The target is a cytoplasmic protein from Kouleothrix sp.

Target sequence: MAYTDDQRQRIAAWIEQKVPRLTAEGCPLCTHASAGYGVERVVVPNLDVPLLAVACRNCGYVMLFNEQAVLGVTT

Starting antibody Fv, with each chain numbered sequentially: VH: EVQLVESGGGLVQPGGSLRLSCAASGLKSSNLRSSWVRQAPGKGLEWVSVFYGEKRKYNADSVKGRFTISRDNSKNTLYLQMNSLRAEDTAVYYCARYDPILGEMVWGQGTTVTVSS VL: DIQMTQSPSSLSASVGDRVTITCRASQSINHWRNWYQQKPGKAPKLLIYAIHYLASGVPSRFSGSGSGTDFTLTISSLQPEDFAIYYCQEEDYNSGTRTFGPGTKVDIK

Here is the predicted structure of the unmutated complex.
Amino acid sequence: MAYTDDQRQRIAAWIEQKVPRLTAEGCPLCTHASAGYGVERVVVPNLDVPLLAVACRNCGYVMLFNEQAVLGVTT
Amino acid sequence: EVQLVESGGGLVQPGGSLRLSCAASGLKSSNLRSSWVRQAPGKGLEWVSVFYGEKRKYNADSVKGRFTISRDNSKNTLYLQMNSLRAEDTAVYYCARYDPILGEMVWGQGTTVTVSS
Amino acid sequence: DIQMTQSPSSLSASVGDRVTITCRASQSINHWRNWYQQKPGKAPKLLIYAIHYLASGVPSRFSGSGSGTDFTLTISSLQPEDFAIYYCQEEDYNSGTRTFGPGTKVDIK
């Protein structure tokens, strides 16, 4: 299920606040400043909480976050 | 809505100095990549300076040694200190921020700098 | 020291036409390529970043492609709001070089 525009805004705000290196300096692996990121929800069987995947569009490095830490708990 | 507002432009003589400001309104304090781009009258776009962080700032060769980009996060404001101004620095100066998560770039409306005797 | 050219420098086209703008860099290097749209009296607007990714809110009729020294912006079906000047940009993260092309003006025929 794709994130809504509101959820995408909240994700962007959270990353800017908590992980500013990603938004200011670029990907931690390839360091490309103009690379954007893909943002997708990842559901893993037998994992109790969904993951937020942030993927570098330059090198493909995928960073995973606990979705509840980013967007809060959902029922 | 997000807005960037440039200020500090004006008329200045060659050799003079100006400090441009770019204040963000209506949104979060920003750690986003921030930059200055200029456009001389009737000409194309020219990048001037980019701020990634205190240790990663870059200037165009044409302004190296004369211009300094900086950012004050407490005021959510980007600055361009311009020294030793020349006639060829005459342009509209835009600031911009890029959000790589949203794929968004936000631009100001520009501030005009005129360097003339 | 990267020089950028754009072709054509201007063009006239009708609504509905397919439009292609080419940007050429003086060196074949692994840089990222961006495209910008600018209307008279307005700030530029990012269209395409990293060769082919659409910026937020950009219609799907815009696309980017390219390899080596050549890259293109394509508008599959020109709309009235697309009459503007288009700039390509090259970014070299390591050298600090940020270079715009000279621009391509797209006018109504």

All structures and binding effects described here come from computation, not experiment.

## Step 1: Heavy 52 and 56

What do heavy Y52→P and R56→L do? The variant is expected to be a stronger binder and becomes the reference. Heavy Y52 rested against target A24, E25 and A33, while the compact proline touches only A24. Leucine gives up the arginine's hydrogen bond to the target E25 backbone, but heavy R33 gains one to the target A24 backbone. Less bulk may let neighbouring residues settle closer.

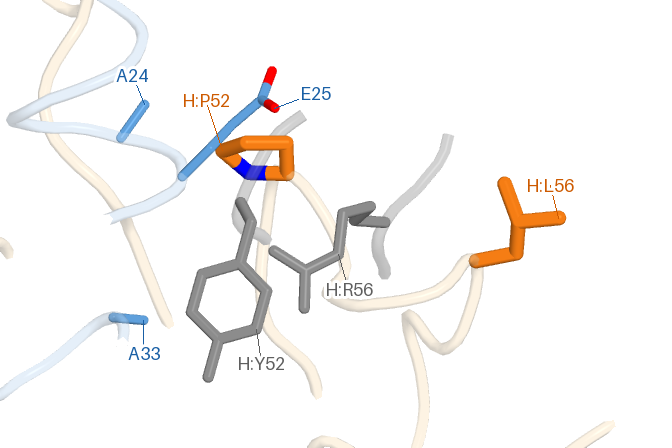
Heavy Y52→P and R56→L near target A24, E25 and A33, with old side chains gray, new ones orange and target residues blue. These views use one predicted model apiece and draw its polar contacts as dashes; the text follows the consensus of the predictions, so the two can differ.

## Step 2: Heavy 33 and light 93

How does heavy R33→Q fare with light Y93→S? The pair is predicted to be tolerated, with no real gain, so the reference stays. Glutamine trades the arginine's hydrogen bonds to target T23 and A24 for one to the target A33 backbone. Light S93 still touches target H32, suggesting that this contact needs no aromatic ring.

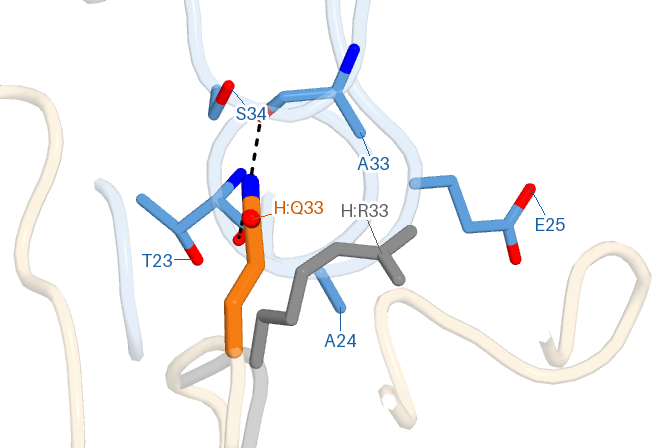
Heavy R33→Q beside target T23, A24, E25, A33 and S34.

## Step 3: Heavy 30 and 52

What about heavy S30→K with P52→Y? Predicted binding is weaker, and neither is kept. Heavy K30 makes a backbone hydrogen bond to target E16, but heavy N31 and L32 stop packing against that glutamate. The tyrosine meets target A33 instead of A24, and its bulk may shift the neighbouring loop.

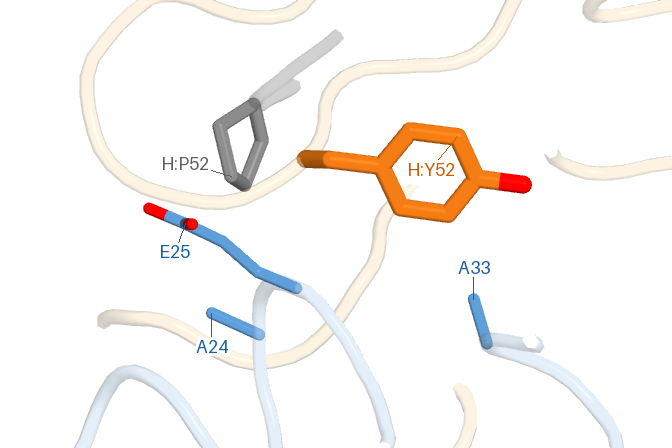
Heavy P52→Y with target A24, E25 and A33.

## Step 4: Heavy 52 and 102

What follows from heavy P52→A and L102→V? This design is predicted to bind far more weakly and is dropped. Heavy P52 touched target A24, and L102 lay along the target helix at R8, Q9 and A12. Valine may be too short for that surface, but without a reliable modelled complex, the cause is uncertain.

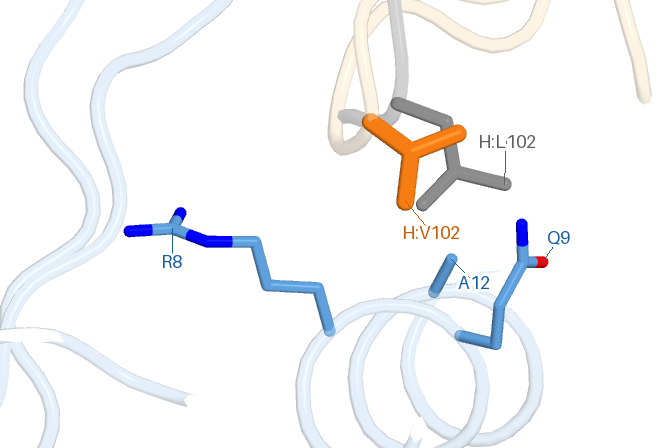
Heavy L102→V by target R8, Q9 and A12.

## Step 5: Across the heavy loops

How do heavy N31→R, P52→Y, E54→V and Y98→Q combine? They are predicted to be very damaging, and the reference holds. Heavy N31 hydrogen-bonded to target E16 and touched P20, heavy E54 met target A33, and heavy Y98 bonded to the target S34 backbone. The variant finds no convincing placement, so no single substitution can be blamed.

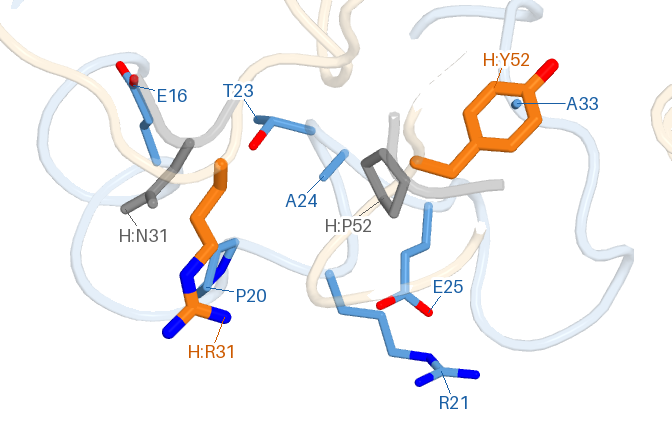
Heavy N31→R and P52→Y laid onto the earlier design's pose, near target E16, P20, T23, A24 and A33.

## Step 6: Heavy 29 and 100

What happens with heavy S29→P and P100→I? A much weaker binder is expected, and both are discarded. Proline lacks the hydroxyl with which heavy S29 bonded to target E16. Heavy P100 nestled against target T23 and Y37, pairing backbone to backbone with the latter. Its rigid ring may hold that geometry, though the variant's structure is too uncertain to tell.

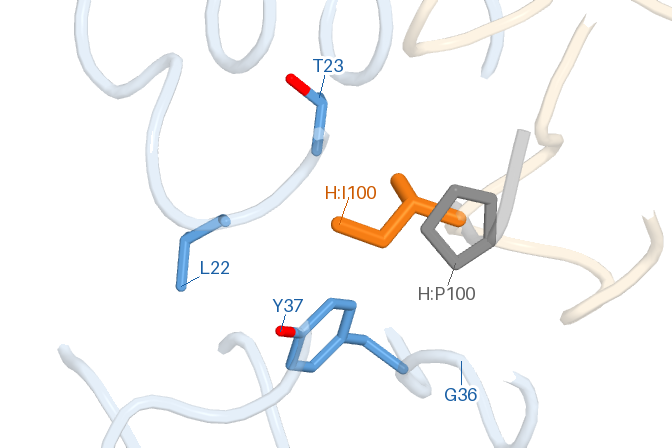
Heavy P100→I among target L22, T23, G36 and Y37.

## Step 7: Heavy 55, light 53 and 93

What comes of heavy K55→P with light Y53→D and Y93→K? Predicted binding is much weaker, so none is retained. Light Y53 lay against target R57, which the short aspartate hardly reaches despite its complementary charge. Light K93 still meets target H32, heavy 55 loses only a glancing contact with target T31, and heavy N31 loses its backbone bond to target E16. These changes only partly explain so large a drop.

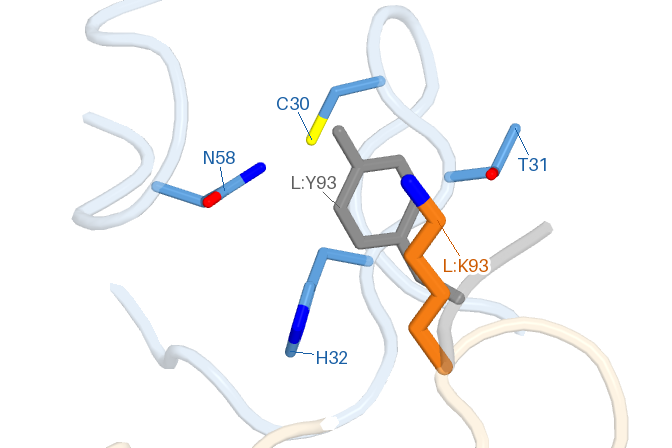
Light Y93→K near target C30, T31, H32 and N58.

## Step 8: Heavy 99 and 102

What is the effect of heavy D99→L and L102→I? The pair is predicted to be highly damaging and is set aside, with no dependable complex to inspect. Heavy D99 sat near the like-charged target E16, yet removing that charge brings no net benefit here. The aspartate may support its own loop, or isoleucine's branching may fit the target helix poorly.

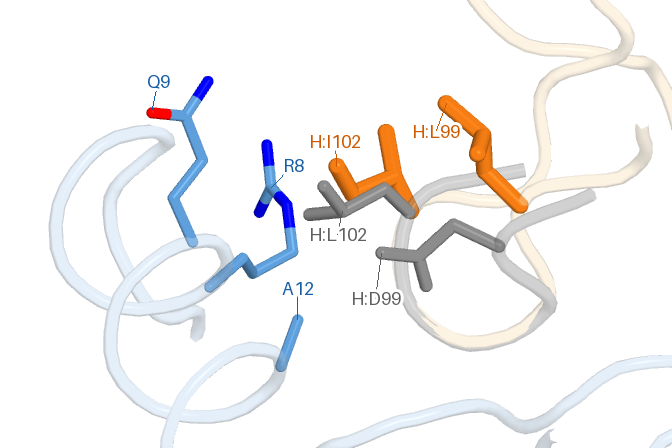
Heavy L102→I and D99→L, with target R8, Q9 and A12.

## Step 9: Heavy 102 and light 49

How about heavy L102→M with light Y49→F? The variant is predicted to bind much more weakly, leaving the reference unchanged. Methionine is more flexible than the leucine that lined the target helix, and phenylalanine removes the hydroxyl from a ring lying against target A35 and R57. Either could matter, since the variant's position on the target is unresolved.

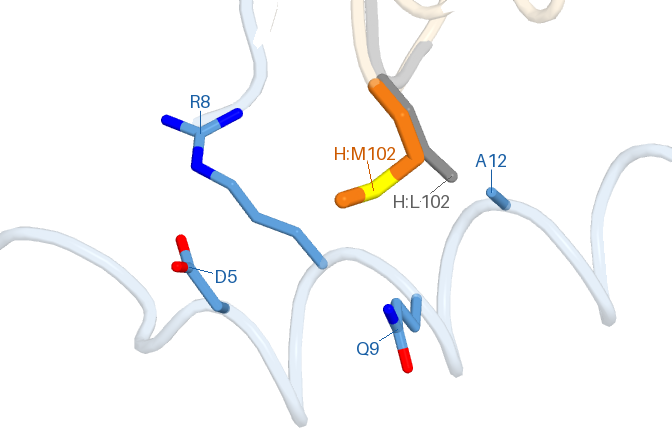
Heavy L102→M alongside target D5, R8, Q9 and A12.

## Step 10: Heavy 98, light 32 and 93

What do heavy Y98→W, light W32→I and light Y93→G bring? This design is expected to be a far stronger binder and becomes the reference. Light W32 touched only target N58, whereas isoleucine fits against H32, S34, A35 and N58. Heavy W98 loses the tyrosine's bond to the target S34 backbone, and light G93 merely grazes target T31 and H32. Meanwhile, light E91 gains hydrogen bonds to the backbone of target A33 and S34. Smaller light-chain side chains plausibly let this target loop sit closer, though no substitution is tested alone.

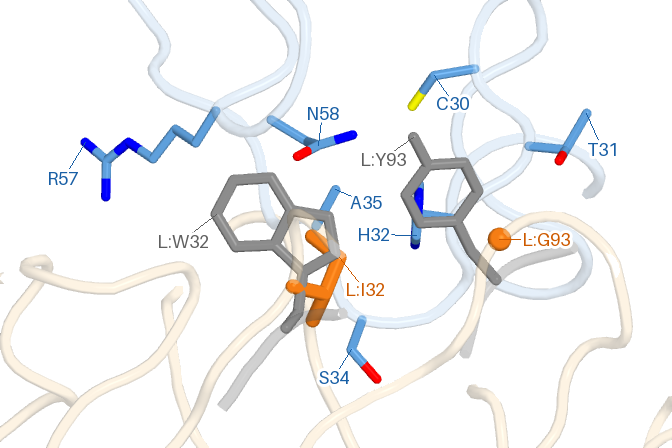
Light W32→I and Y93→G around target T31, H32, S34, A35 and N58.

## Step 11: Heavy 29, 30 and 53, light 91

Where do heavy S29→N, S30→K and G53→S lead, together with light E91→D? They are predicted to be advantageous, and all enter the reference. Heavy S53 offers target E25 a hydrogen bond where glycine had no steady contact. Heavy 29 loses its bond to target E16, but heavy K30 and N31 gain bonds to it. The shorter light D91 keeps a hydrogen bond to target S34 while giving up those to the target backbone. Better polar pairing with the target's glutamates may outweigh the losses.

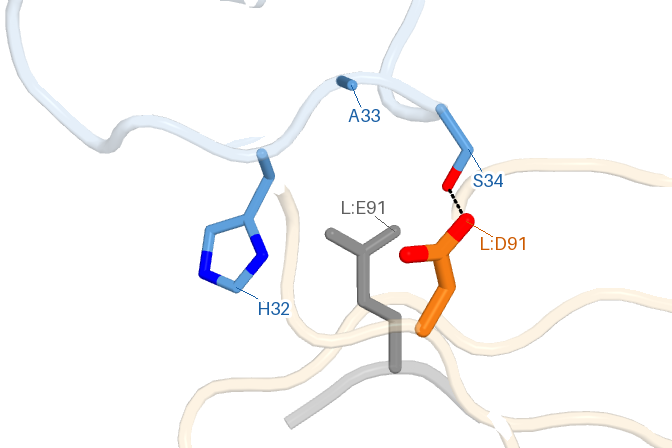
Light E91→D next to target H32, A33 and S34.

## Step 12: Heavy 29 and 32, light 96

What results from heavy N29→S, heavy L32→G and light G96→K? Predicted binding is weaker, and the reference stands. Glycine removes the leucine's packing against target E16, and heavy N31 loses touch with target P20. Heavy 29 only brushes the target and light 96 has no lasting contact, before or after, so the missing leucine is the likeliest cause.

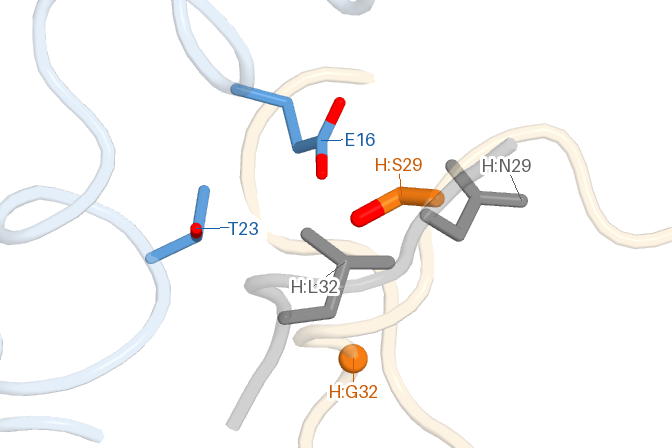
Heavy L32→G and N29→S near target E16 and T23.

## Step 13: Heavy 52 and 55

How does heavy P52→Y fare with K55→S? The variant is expected to be a much weaker binder and is not kept. Tyrosine retains the proline's contact with target E25 and adds A33, but heavy R33 lets go of target A24 and heavy L32 of target E16. Heavy 55 makes no steady contact either way, which points toward crowding by the ring.

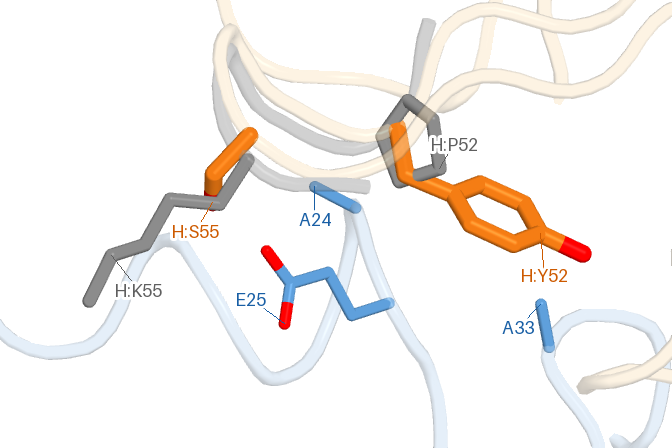
Heavy P52→Y and K55→S with target A24, E25 and A33.

## Step 14: Heavy 29 and 52, light 94

What if heavy N29→S and P52→Y accompany light N94→D? The combination is predicted to be strongly damaging and is dropped. Heavy 29 still just skims target E16, and the tyrosine comes with the same lost neighbouring contacts. Light N94 hydrogen-bonded to the target E25 backbone, but aspartate loses that contact. Its side chain cannot donate a hydrogen bond and may be repelled by the glutamate.

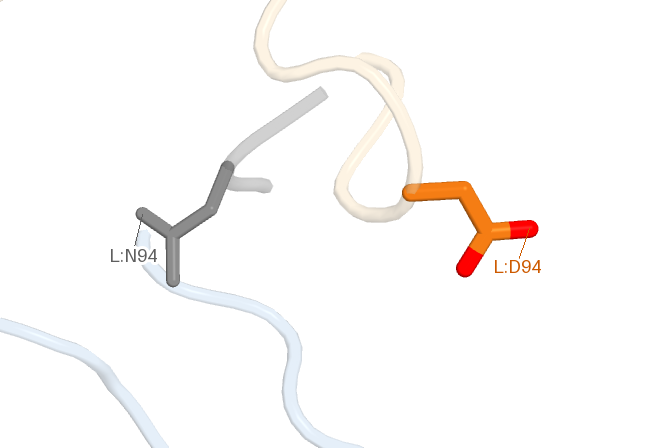
Light N94→D, with the old binder laid onto the new pose and no target residue close enough to draw.

## Step 15: Heavy 52 and light 94

What do heavy P52→Y and light N94→D do by themselves? The design is predicted to bind far more weakly, so the reference remains. Light D94 leaves target E25 and only grazes T31, while heavy L32 and R33 again lose target E16 and A24. The previous step's drop therefore does not require heavy N29→S.

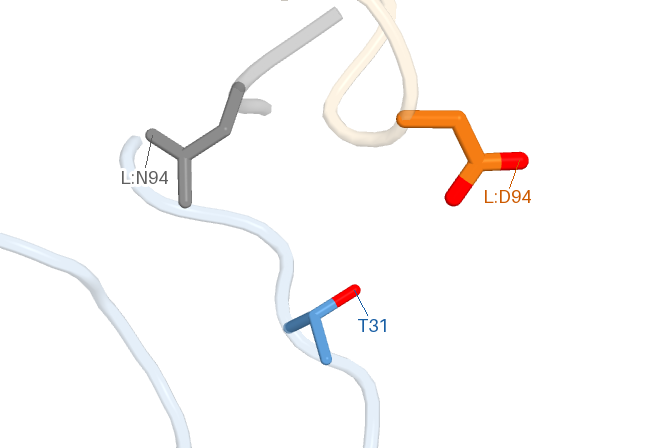
Light N94→D near target T31, with the old binder laid onto the new pose.

## What this target wants

The best design comes from step 11, and its predicted binding is far stronger than the start's. It carries heavy S29→N, S30→K, Y52→P, G53→S, R56→L and Y98→W, plus light W32→I, E91→D and Y93→G.

Final sequence: VH: EVQLVESGGGLVQPGGSLRLSCAASGLKNKNLRSSWVRQAPGKGLEWVSVFPSEKLKYNADSVKGRFTISRDNSKNTLYLQMNSLRAEDTAVYYCARWDPILGEMVWGQGTTVTVSS VL: DIQMTQSPSSLSASVGDRVTITCRASQSINHIRNWYQQKPGKAPKLLIYAIHYLASGVPSRFSGSGSGTDFTLTISSLQPEDFAIYYCQEDDGNSGTRTFGPGTKVDIK

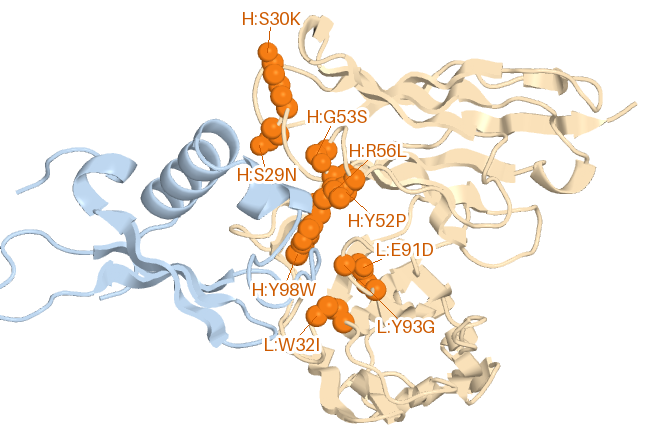
The final complex, with the target pale blue, the binder pale orange and side chains that differ from the start as orange spheres.

The predictions favor keeping the hydrophobic heavy P100, I101 and L102, which together cover target R8, Q9, A12, I15, T23, Y37 and V39. Target E16 suits hydrogen bonds from heavy K30 and N31, with packing from heavy L32. Target E25 suits compact heavy P52 and neutral donors at heavy S53 and light N94. Along the target loop at H32 to A35, the favored arrangement combines aliphatic light I32, hydrogen-bonding light D91 and heavy W98, and little bulk at light 93. Light Y49 and Y53 supply aromatic partners for target R57.

The predictions disfavor tyrosine at heavy 52, glycine at heavy 32, aspartate at light 53 or 94, and even conservative replacements of heavy L102. Each was tried alongside other substitutions, so these cautions are inferences, best supported where the pattern recurs, at heavy 52 and 102.